Target, a fumarylacetoacetase-like C-terminal domain-containing protein from Bdellovibrionota: MAIYCIGRNYVKHAHELGNEVPTSPLIFLKTENSLRGFAQSPLAFAEEVFHFEAELVLSIGQDLILGEEVTFKHIQGISLGIDLTRRQVQNELKAKGLPWTLSKSFVGSAILGKTYDFVSYSEQKNLTFRLKINGQERQRGDTQHMIFPFLTLCNYLNSFSTLKKGDLIYTGTPEGVGEIRRGDSFEMQLENETFEHGVL

Starting design, a 75-residue minibinder: MSLEEIERELKRMIRIVIYIEFQVMDLLDELDKSGSNDEETKEMRRELEELDDILFDIAMILFENYFKVIRRRNQ

Predicted starting complex, target first:
Amino acid sequence: MAIYCIGRNYVKHAHELGNEVPTSPLIFLKTENSLRGFAQSPLAFAEEVFHFEAELVLSIGQDLILGEEVTFKHIQGISLGIDLTRRQVQNELKAKGLPWTLSKSFVGSAILGKTYDFVSYSEQKNLTFRLKINGQERQRGDTQHMIFPFLTLCNYLNSFSTLKKGDLIYTGTPEGVGEIRRGDSFEMQLENETFEHGVL
Amino acid sequence: MSLEEIERELKRMIRIVIYIEFQVMDLLDELDKSGSNDEETKEMRRELEELDDILFDIAMILFENYFKVIRRRNQ
């Protein structure tokens, strides 16, 4: 199973970090052992501070052939997720021109909520989601503001890396990223109905 | 015009539109910093927010065509 993560998929997020908007999806990977549920035990790292990134996560429902057109029928599910980053480590790796794997792909760095059938959301014009840290709203996302919509991301990935059943795609984060500390509570909501919470 | 030239032109147009959108976001930030809430400031904010939305929509149309070109070149 692969965990694809998409960077800079919201214009306001690129603006807040002073980054250029890419003309193709910025992709990085997390290893499968990075996955963690919302309600799991708190992280047991020496590091006390991470950066949160609230994201919608797609799960692929079937094996595809390289270059095959991806449609909504190939997407099995949608979940709430948090992409954790060891930002200080990332900055050090960037300064040395090194790969970012250690800053992005670590135990518990891919927080994943319950998976809902994608068909329940596929007809909606847009989806909204939000993240609160210690009771305060920090991020609010709306898929109408994605640079690369769901199918664009899936088709791009399938053009050079065959998507497989169970693959996950963290589809990017809106503006409002920031620090989260061990022991902070977090909660996310998809639309007005779906709710997930946990403690880091 | 070749597919490569079309791709290059679409990239340039995308960069220009996004640059303008960033300038609009900077103006909105400056209005927020001013602390003014008179009716002229509120109207200017609404108009700049509308402009931001329009620029995003333009960028999305450009991206859609750029992706069509990329897909054709990879075939």

The site combined two parts of the target. The binder's first helix lay against target V11, K12, A14 and H15 and the loop carrying V21 and T23. Its second helix mainly covered target Q144, H145, I147, F148 and T152. All structures and outcomes here came from computational prediction, with no binding measured in the lab.

## Variant 1: K11M

Binder K11, in the first helix, rested against target T23. Replacing it with methionine was disfavored by the calculation. The model could not place the variant reliably, so it was unclear why removing the charge hurt in this background.

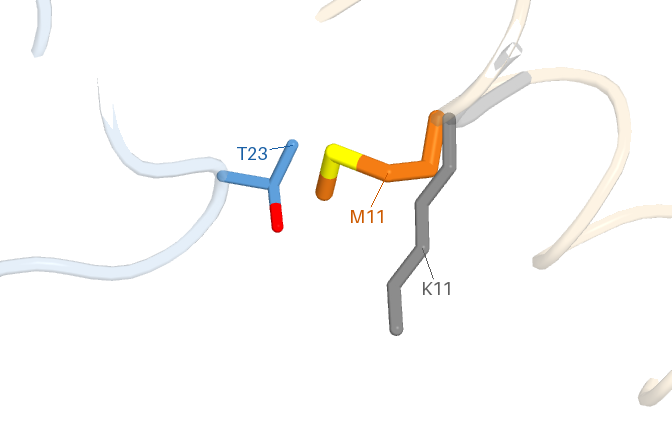
K11M overlaid on the earlier pose near target T23, with the old side chain gray, the new one orange and target residues blue. The close-ups each come from a single predicted structure, whose polar contacts are dashed; a bond that most other predictions lack is treated as absent in the text.

## Variant 2: F22Q/F56L/R71V

Binder F22 sat among target V11, A14, H15 and V21, while F56 touched target V11, Q144 and H145. R71 had no consistent partner. The variant underperformed in silico and lacked a dependable pose. Losing two aromatic rings plausibly weakened the packing, though their effects could not be separated.

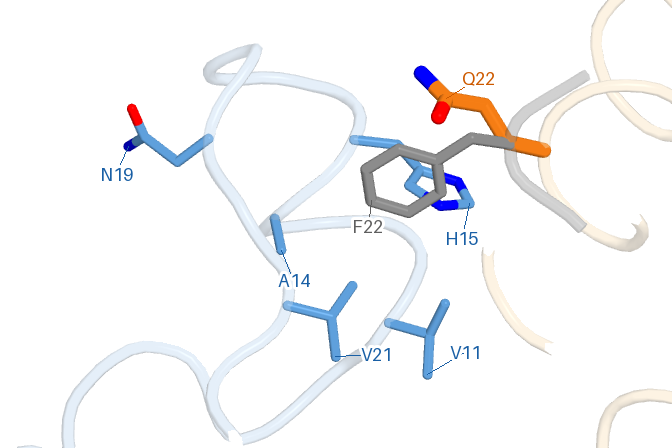
F22Q with target V11, A14, H15, N19 and V21.

## Variant 3: D52M

In the second helix, binder D52 formed a salt bridge with target K12. The calculation disfavored methionine here, and the binding mode became uncertain. A neutral side chain cannot pair with lysine's charge, which may explain the result.

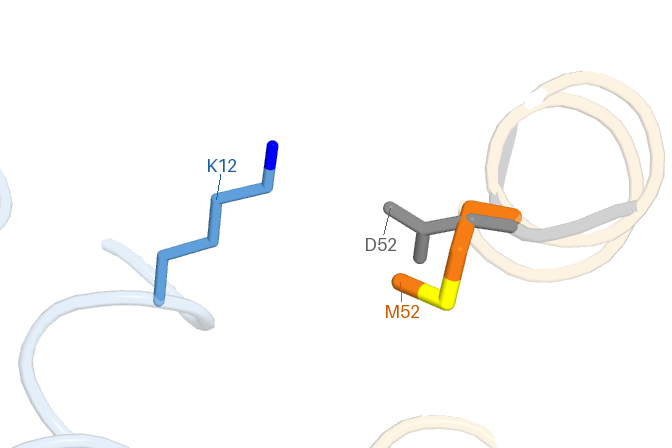
D52M superimposed on the earlier pose beside target K12.

## Variant 4: M25W/F63L/F67S

Binder M25 contacted target V11, K12 and H15. F63 met target T23, I147 and F148, and F67 met target F148 and T152. Together the substitutions underperformed in silico, leaving no trustworthy complex. Tryptophan may have crowded the target helix, or the smaller residues may have left target F148 poorly covered.

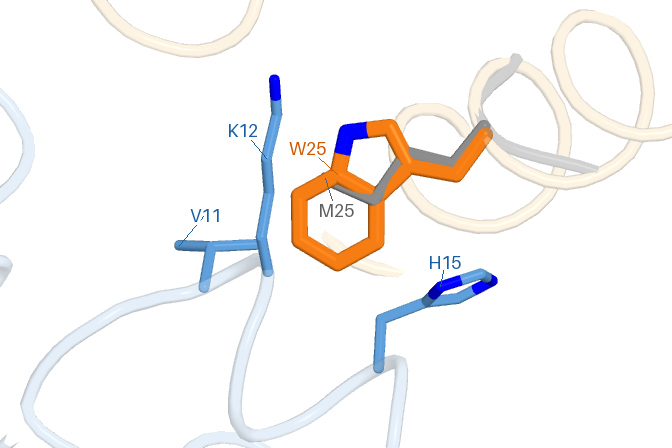
M25W laid onto the earlier pose with target V11, K12 and H15.

## Variant 5: K11M/F63W/R72L

Binder K11 and F63 both touched target T23, with F63 also reaching target I147 and F148. R72 made no lasting contact. This combination was favored by the calculation and became the working design.

The pose shifted. Binder W63 hydrogen-bonded to the backbone of target I147 and lay against target F148 and T152, while M11 only grazed target T23 and L72 stayed uninvolved. Binder R15 gained target T23, I18 gained target I147, and M25 traded target H15 for H145. Binder F22 lost target A14, and F56 lost target V11.

Tryptophan offers a broad ring plus an NH donor that phenylalanine lacks. Since K11M had underperformed alone, F63W was a plausible contributor, but it was never isolated.

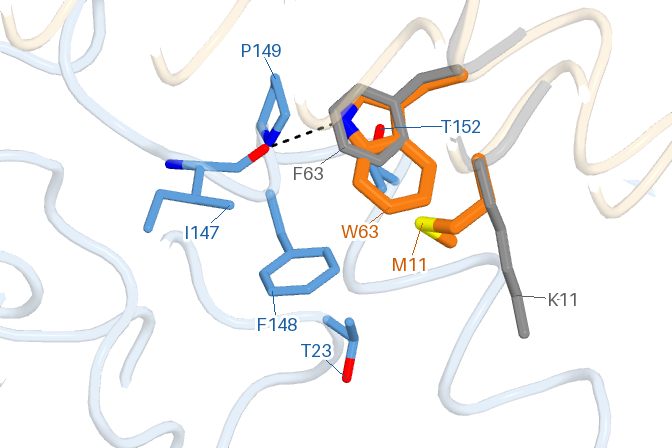
F63W and K11M, with the old binder laid onto the new pose, near target T23, I147, F148, P149 and T152.

## Variant 6: D26S/D53W/F56E

In the working design, binder D26 brushed target H15, D53 hydrogen-bonded to target Q144, and F56 lay against target T143, Q144 and P149. The variant was disfavored by the calculation, and its placement was unreliable. Putting a charge where a ring had covered proline was one possible cost.

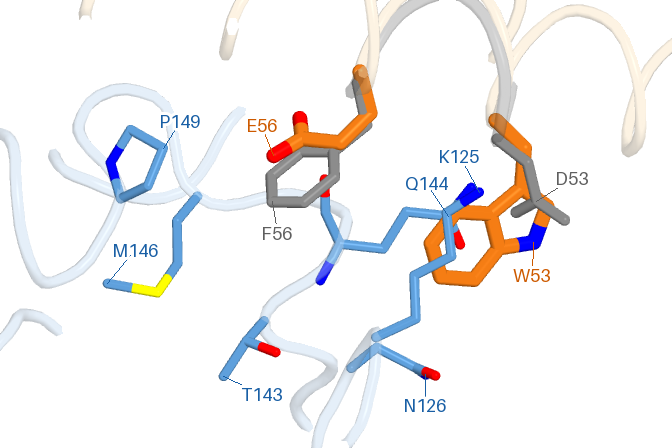
F56E and D53W near target K125, T143, Q144, M146 and P149.

## Variant 7: Y19P/E21I/D53S

Binder Y19 leaned on target V21, E21 lightly touched target V11, Q144 and H145, and D53 bonded to target Q144. In silico, this set underperformed badly. No clear pose emerged. Proline lacks the backbone NH that a helix needs, so it may have distorted the first helix.

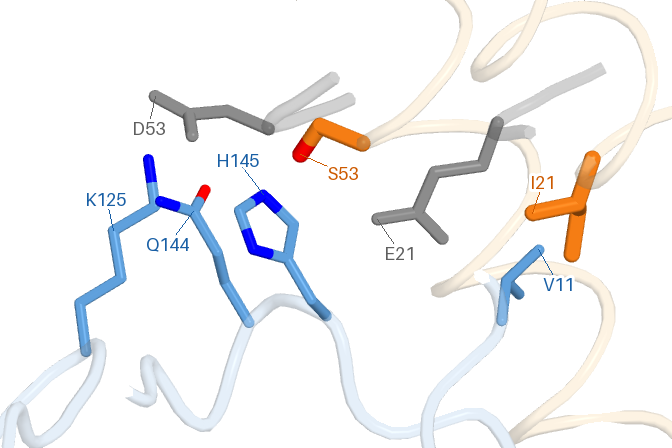
D53S and E21I with target V11, K125, Q144 and H145.

## Variant 8: R15A/Y19F/E21A

Binder R15 and Y19 contacted target T23 and V21, respectively, while E21 sat at the fringe of target V11, Q144 and H145. The calculation strongly disfavored the variant and settled on no reliable arrangement. Alanine probably could not match arginine's reach to the loop, although the other substitutions also removed polar groups.

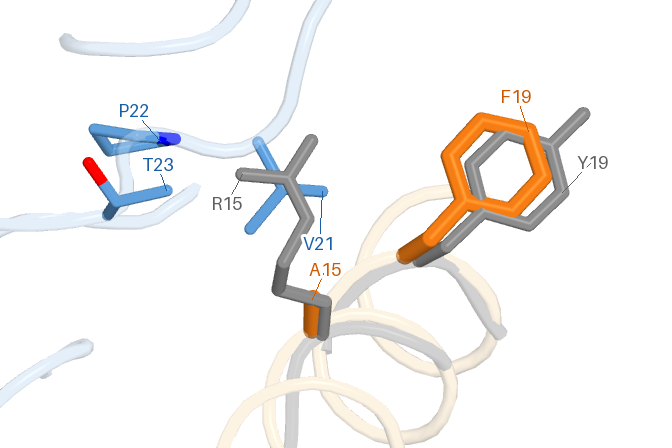
R15A and Y19F overlaid on the earlier pose beside target V21, P22 and T23.

## Variant 9: A59L

Binder A59, in the second helix, had no regular contact with the target. Leucine outperformed it in silico by a wide margin, and this variant became the working design.

L59 reached target I147, probably filling space that alanine had left beside a hydrophobic side chain. Binder M11 also settled against target T23 and R15 gained target V21, while M25 lost target V11. With only one substitution, the predicted gain could be assigned to A59L.

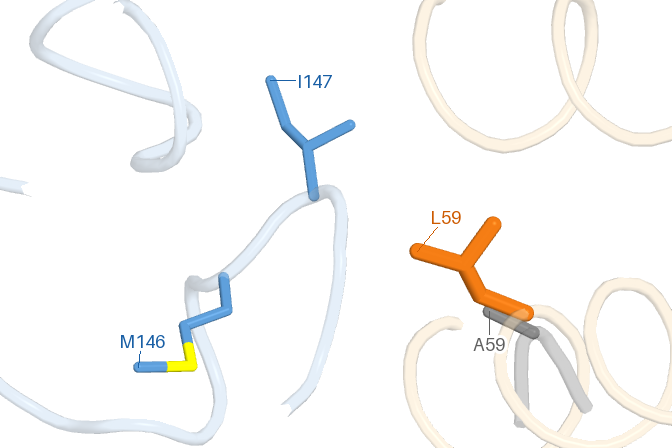
A59L beside target M146 and I147.

## Variant 10: F56L/W63M/R71Y

Binder F56 covered target T143, Q144 and P149. W63 bonded to the target I147 backbone and touched target F148 and T152, and R71 now formed a salt bridge with target E69. The variant was heavily disfavored by the calculation, with no credible docking. The likely costs were smaller packing surfaces and the loss of both the ring NH and the charge pair.

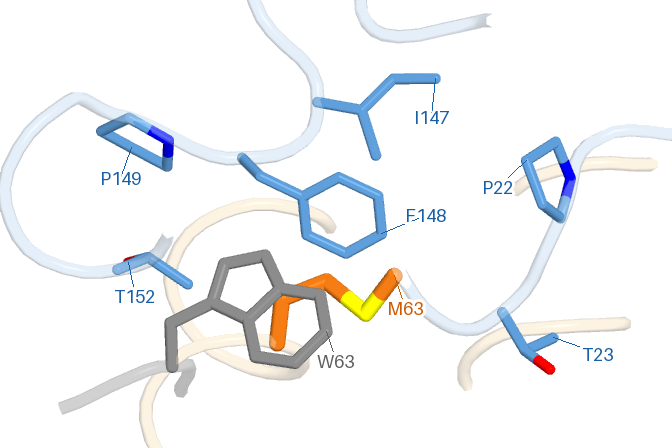
W63M with target P22, T23, I147, F148, P149 and T152.

## Variant 11: R15Y/W63Q/F67L

Binder R15 lay along target V21 and T23, W63 held target I147, F148 and T152, and F67 met target T152, N155 and Y156. This trio underperformed sharply in silico, and the pose was unresolved. Glutamine can donate a hydrogen bond but lacks tryptophan's broad face, which may have mattered alongside the other changes.

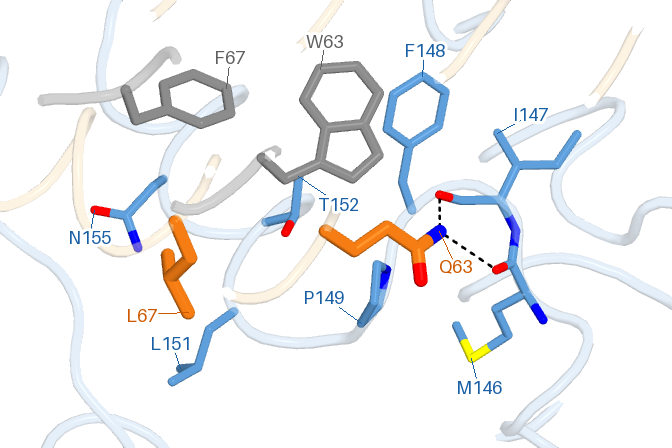
W63Q and F67L near target M146, I147, F148, P149, T152 and N155.

## Variant 12: I18Y

Binder I18 bridged the two parts of the site, touching target V21 and I147. Tyrosine was strongly disfavored by the calculation.

Y18 kept both contacts and added target V11. Binder M25 also gained target V11, and M60 gained target P149. However, binder R15 lost target T23, E21 lost target V11, and F22 lost target V21. The larger ring may have disturbed its neighbors' fit, though the contacts alone did not explain so large a drop.

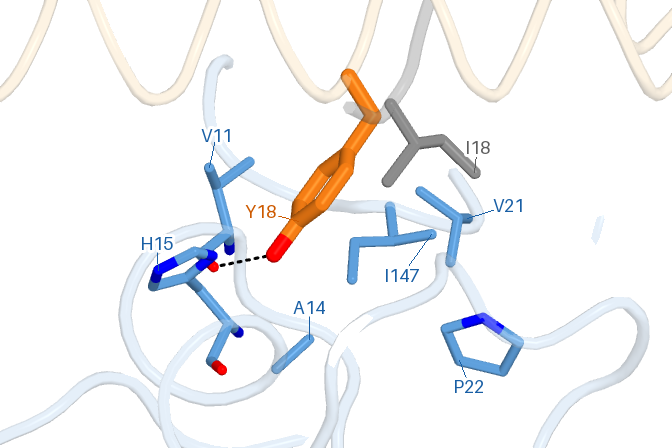
I18Y among target V11, A14, H15, V21, P22 and I147.

## Variant 13: I18W/M25L/F67E

Binder I18 sat between target V21 and I147, M25 touched target H145, and F67 lay on target T152, N155 and Y156. The variant underperformed greatly in silico and could not be positioned with confidence. Excess bulk at binder position 18 would fit the tyrosine result, but replacing F67 with a charge could also have hurt.

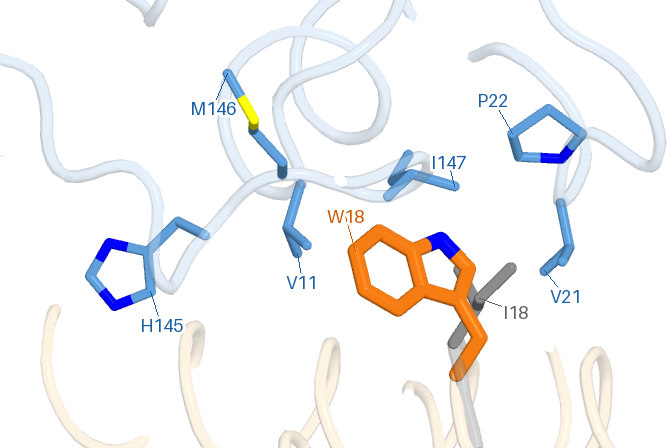
I18W superimposed on the earlier pose near target V11, V21, P22, H145 and I147.

## Variant 14: I18D

Here binder I18, the link between target V21 and I147, became aspartate. The calculation disfavored this by a large margin and gave no dependable complex. A carboxylate between nonpolar side chains would lose water without gaining a partner. Taken with the aromatic variants, this suggested that both size and hydrophobicity mattered.

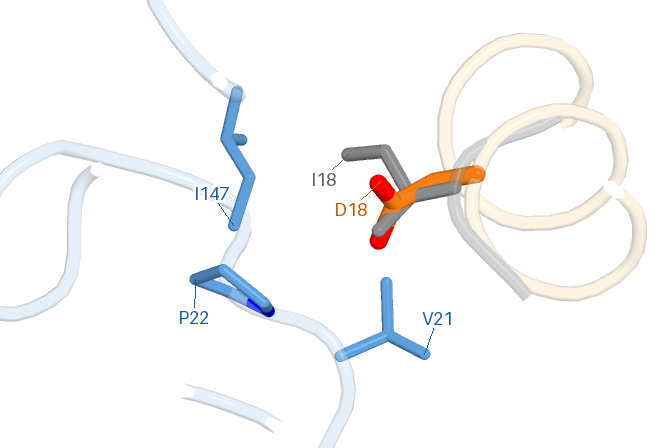
I18D laid onto the earlier pose with target V21, P22 and I147.

## Variant 15: M25A/L28E/D53G

Binder M25 touched target H145, D53 touched target Q144, and L28 had no steady partner. The variant outperformed the working design in silico and replaced it.

Binder E28 formed a salt bridge with target K12, and A25 nestled against the same lysine. G53 only skimmed target Q144, and binder D52 lost its hydrogen bonds to target Q144 and H145. The new charge pair, perhaps given room by alanine, may have outweighed those losses, but no substitution was tested separately.

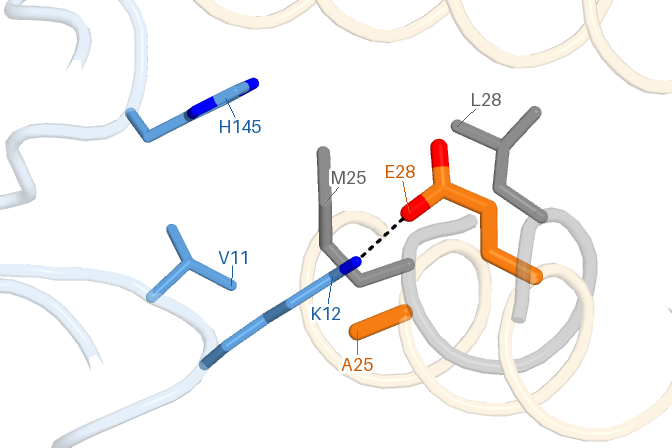
M25A and L28E with target V11, K12 and H145.

## The final design

Variant 15 was the best overall, carrying K11M/M25A/L28E/D53G/A59L/F63W/R72L. It far outperformed the starting design in silico, and its interface was predicted with confidence.

Final sequence: MSLEEIERELMRMIRIVIYIEFQVADLEDELDKSGSNDEETKEMRRELEELDGILFDILMILWENYFKVIRLRNQ

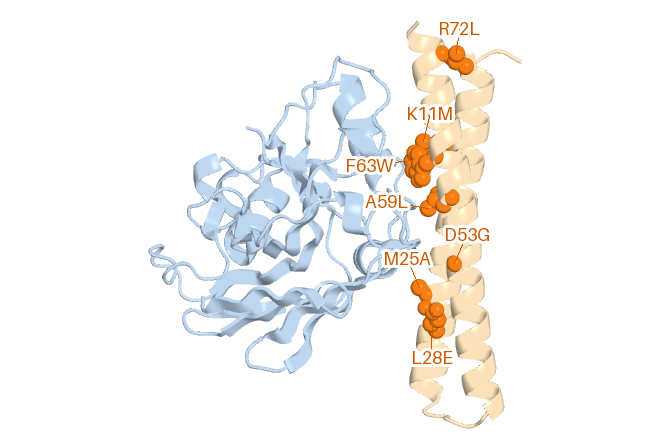
The final complex, with the target pale blue, the binder pale orange and side chains that differ from the start as orange spheres.

## What the target wanted

The predictions favored medium-sized aliphatic side chains around target I147: isoleucine at binder position 18 and leucine at 59. These had the clearest support, from single substitutions.

The evidence for the aromatics came from combined changes. The favored design held binder F22 against target V11, A14, H15 and V21, F56 against target P149, and F67 against target T152, N155 and Y156. Binder W63 supplied both packing and a hydrogen bond to the target I147 backbone.

Polar contacts completed the modelled interface. Binder R15 bonded to the target V21 backbone and D26 to target H15, while binder E28, D57 and R71 paired with target K12, K125 and E69, respectively.

The predictions argued against aromatic bulk or a negative charge at binder position 18, and against leaving target K12 without an acidic partner. Less directly, they disfavored shrinking the interface aromatics, replacing R15, or putting proline in the first helix.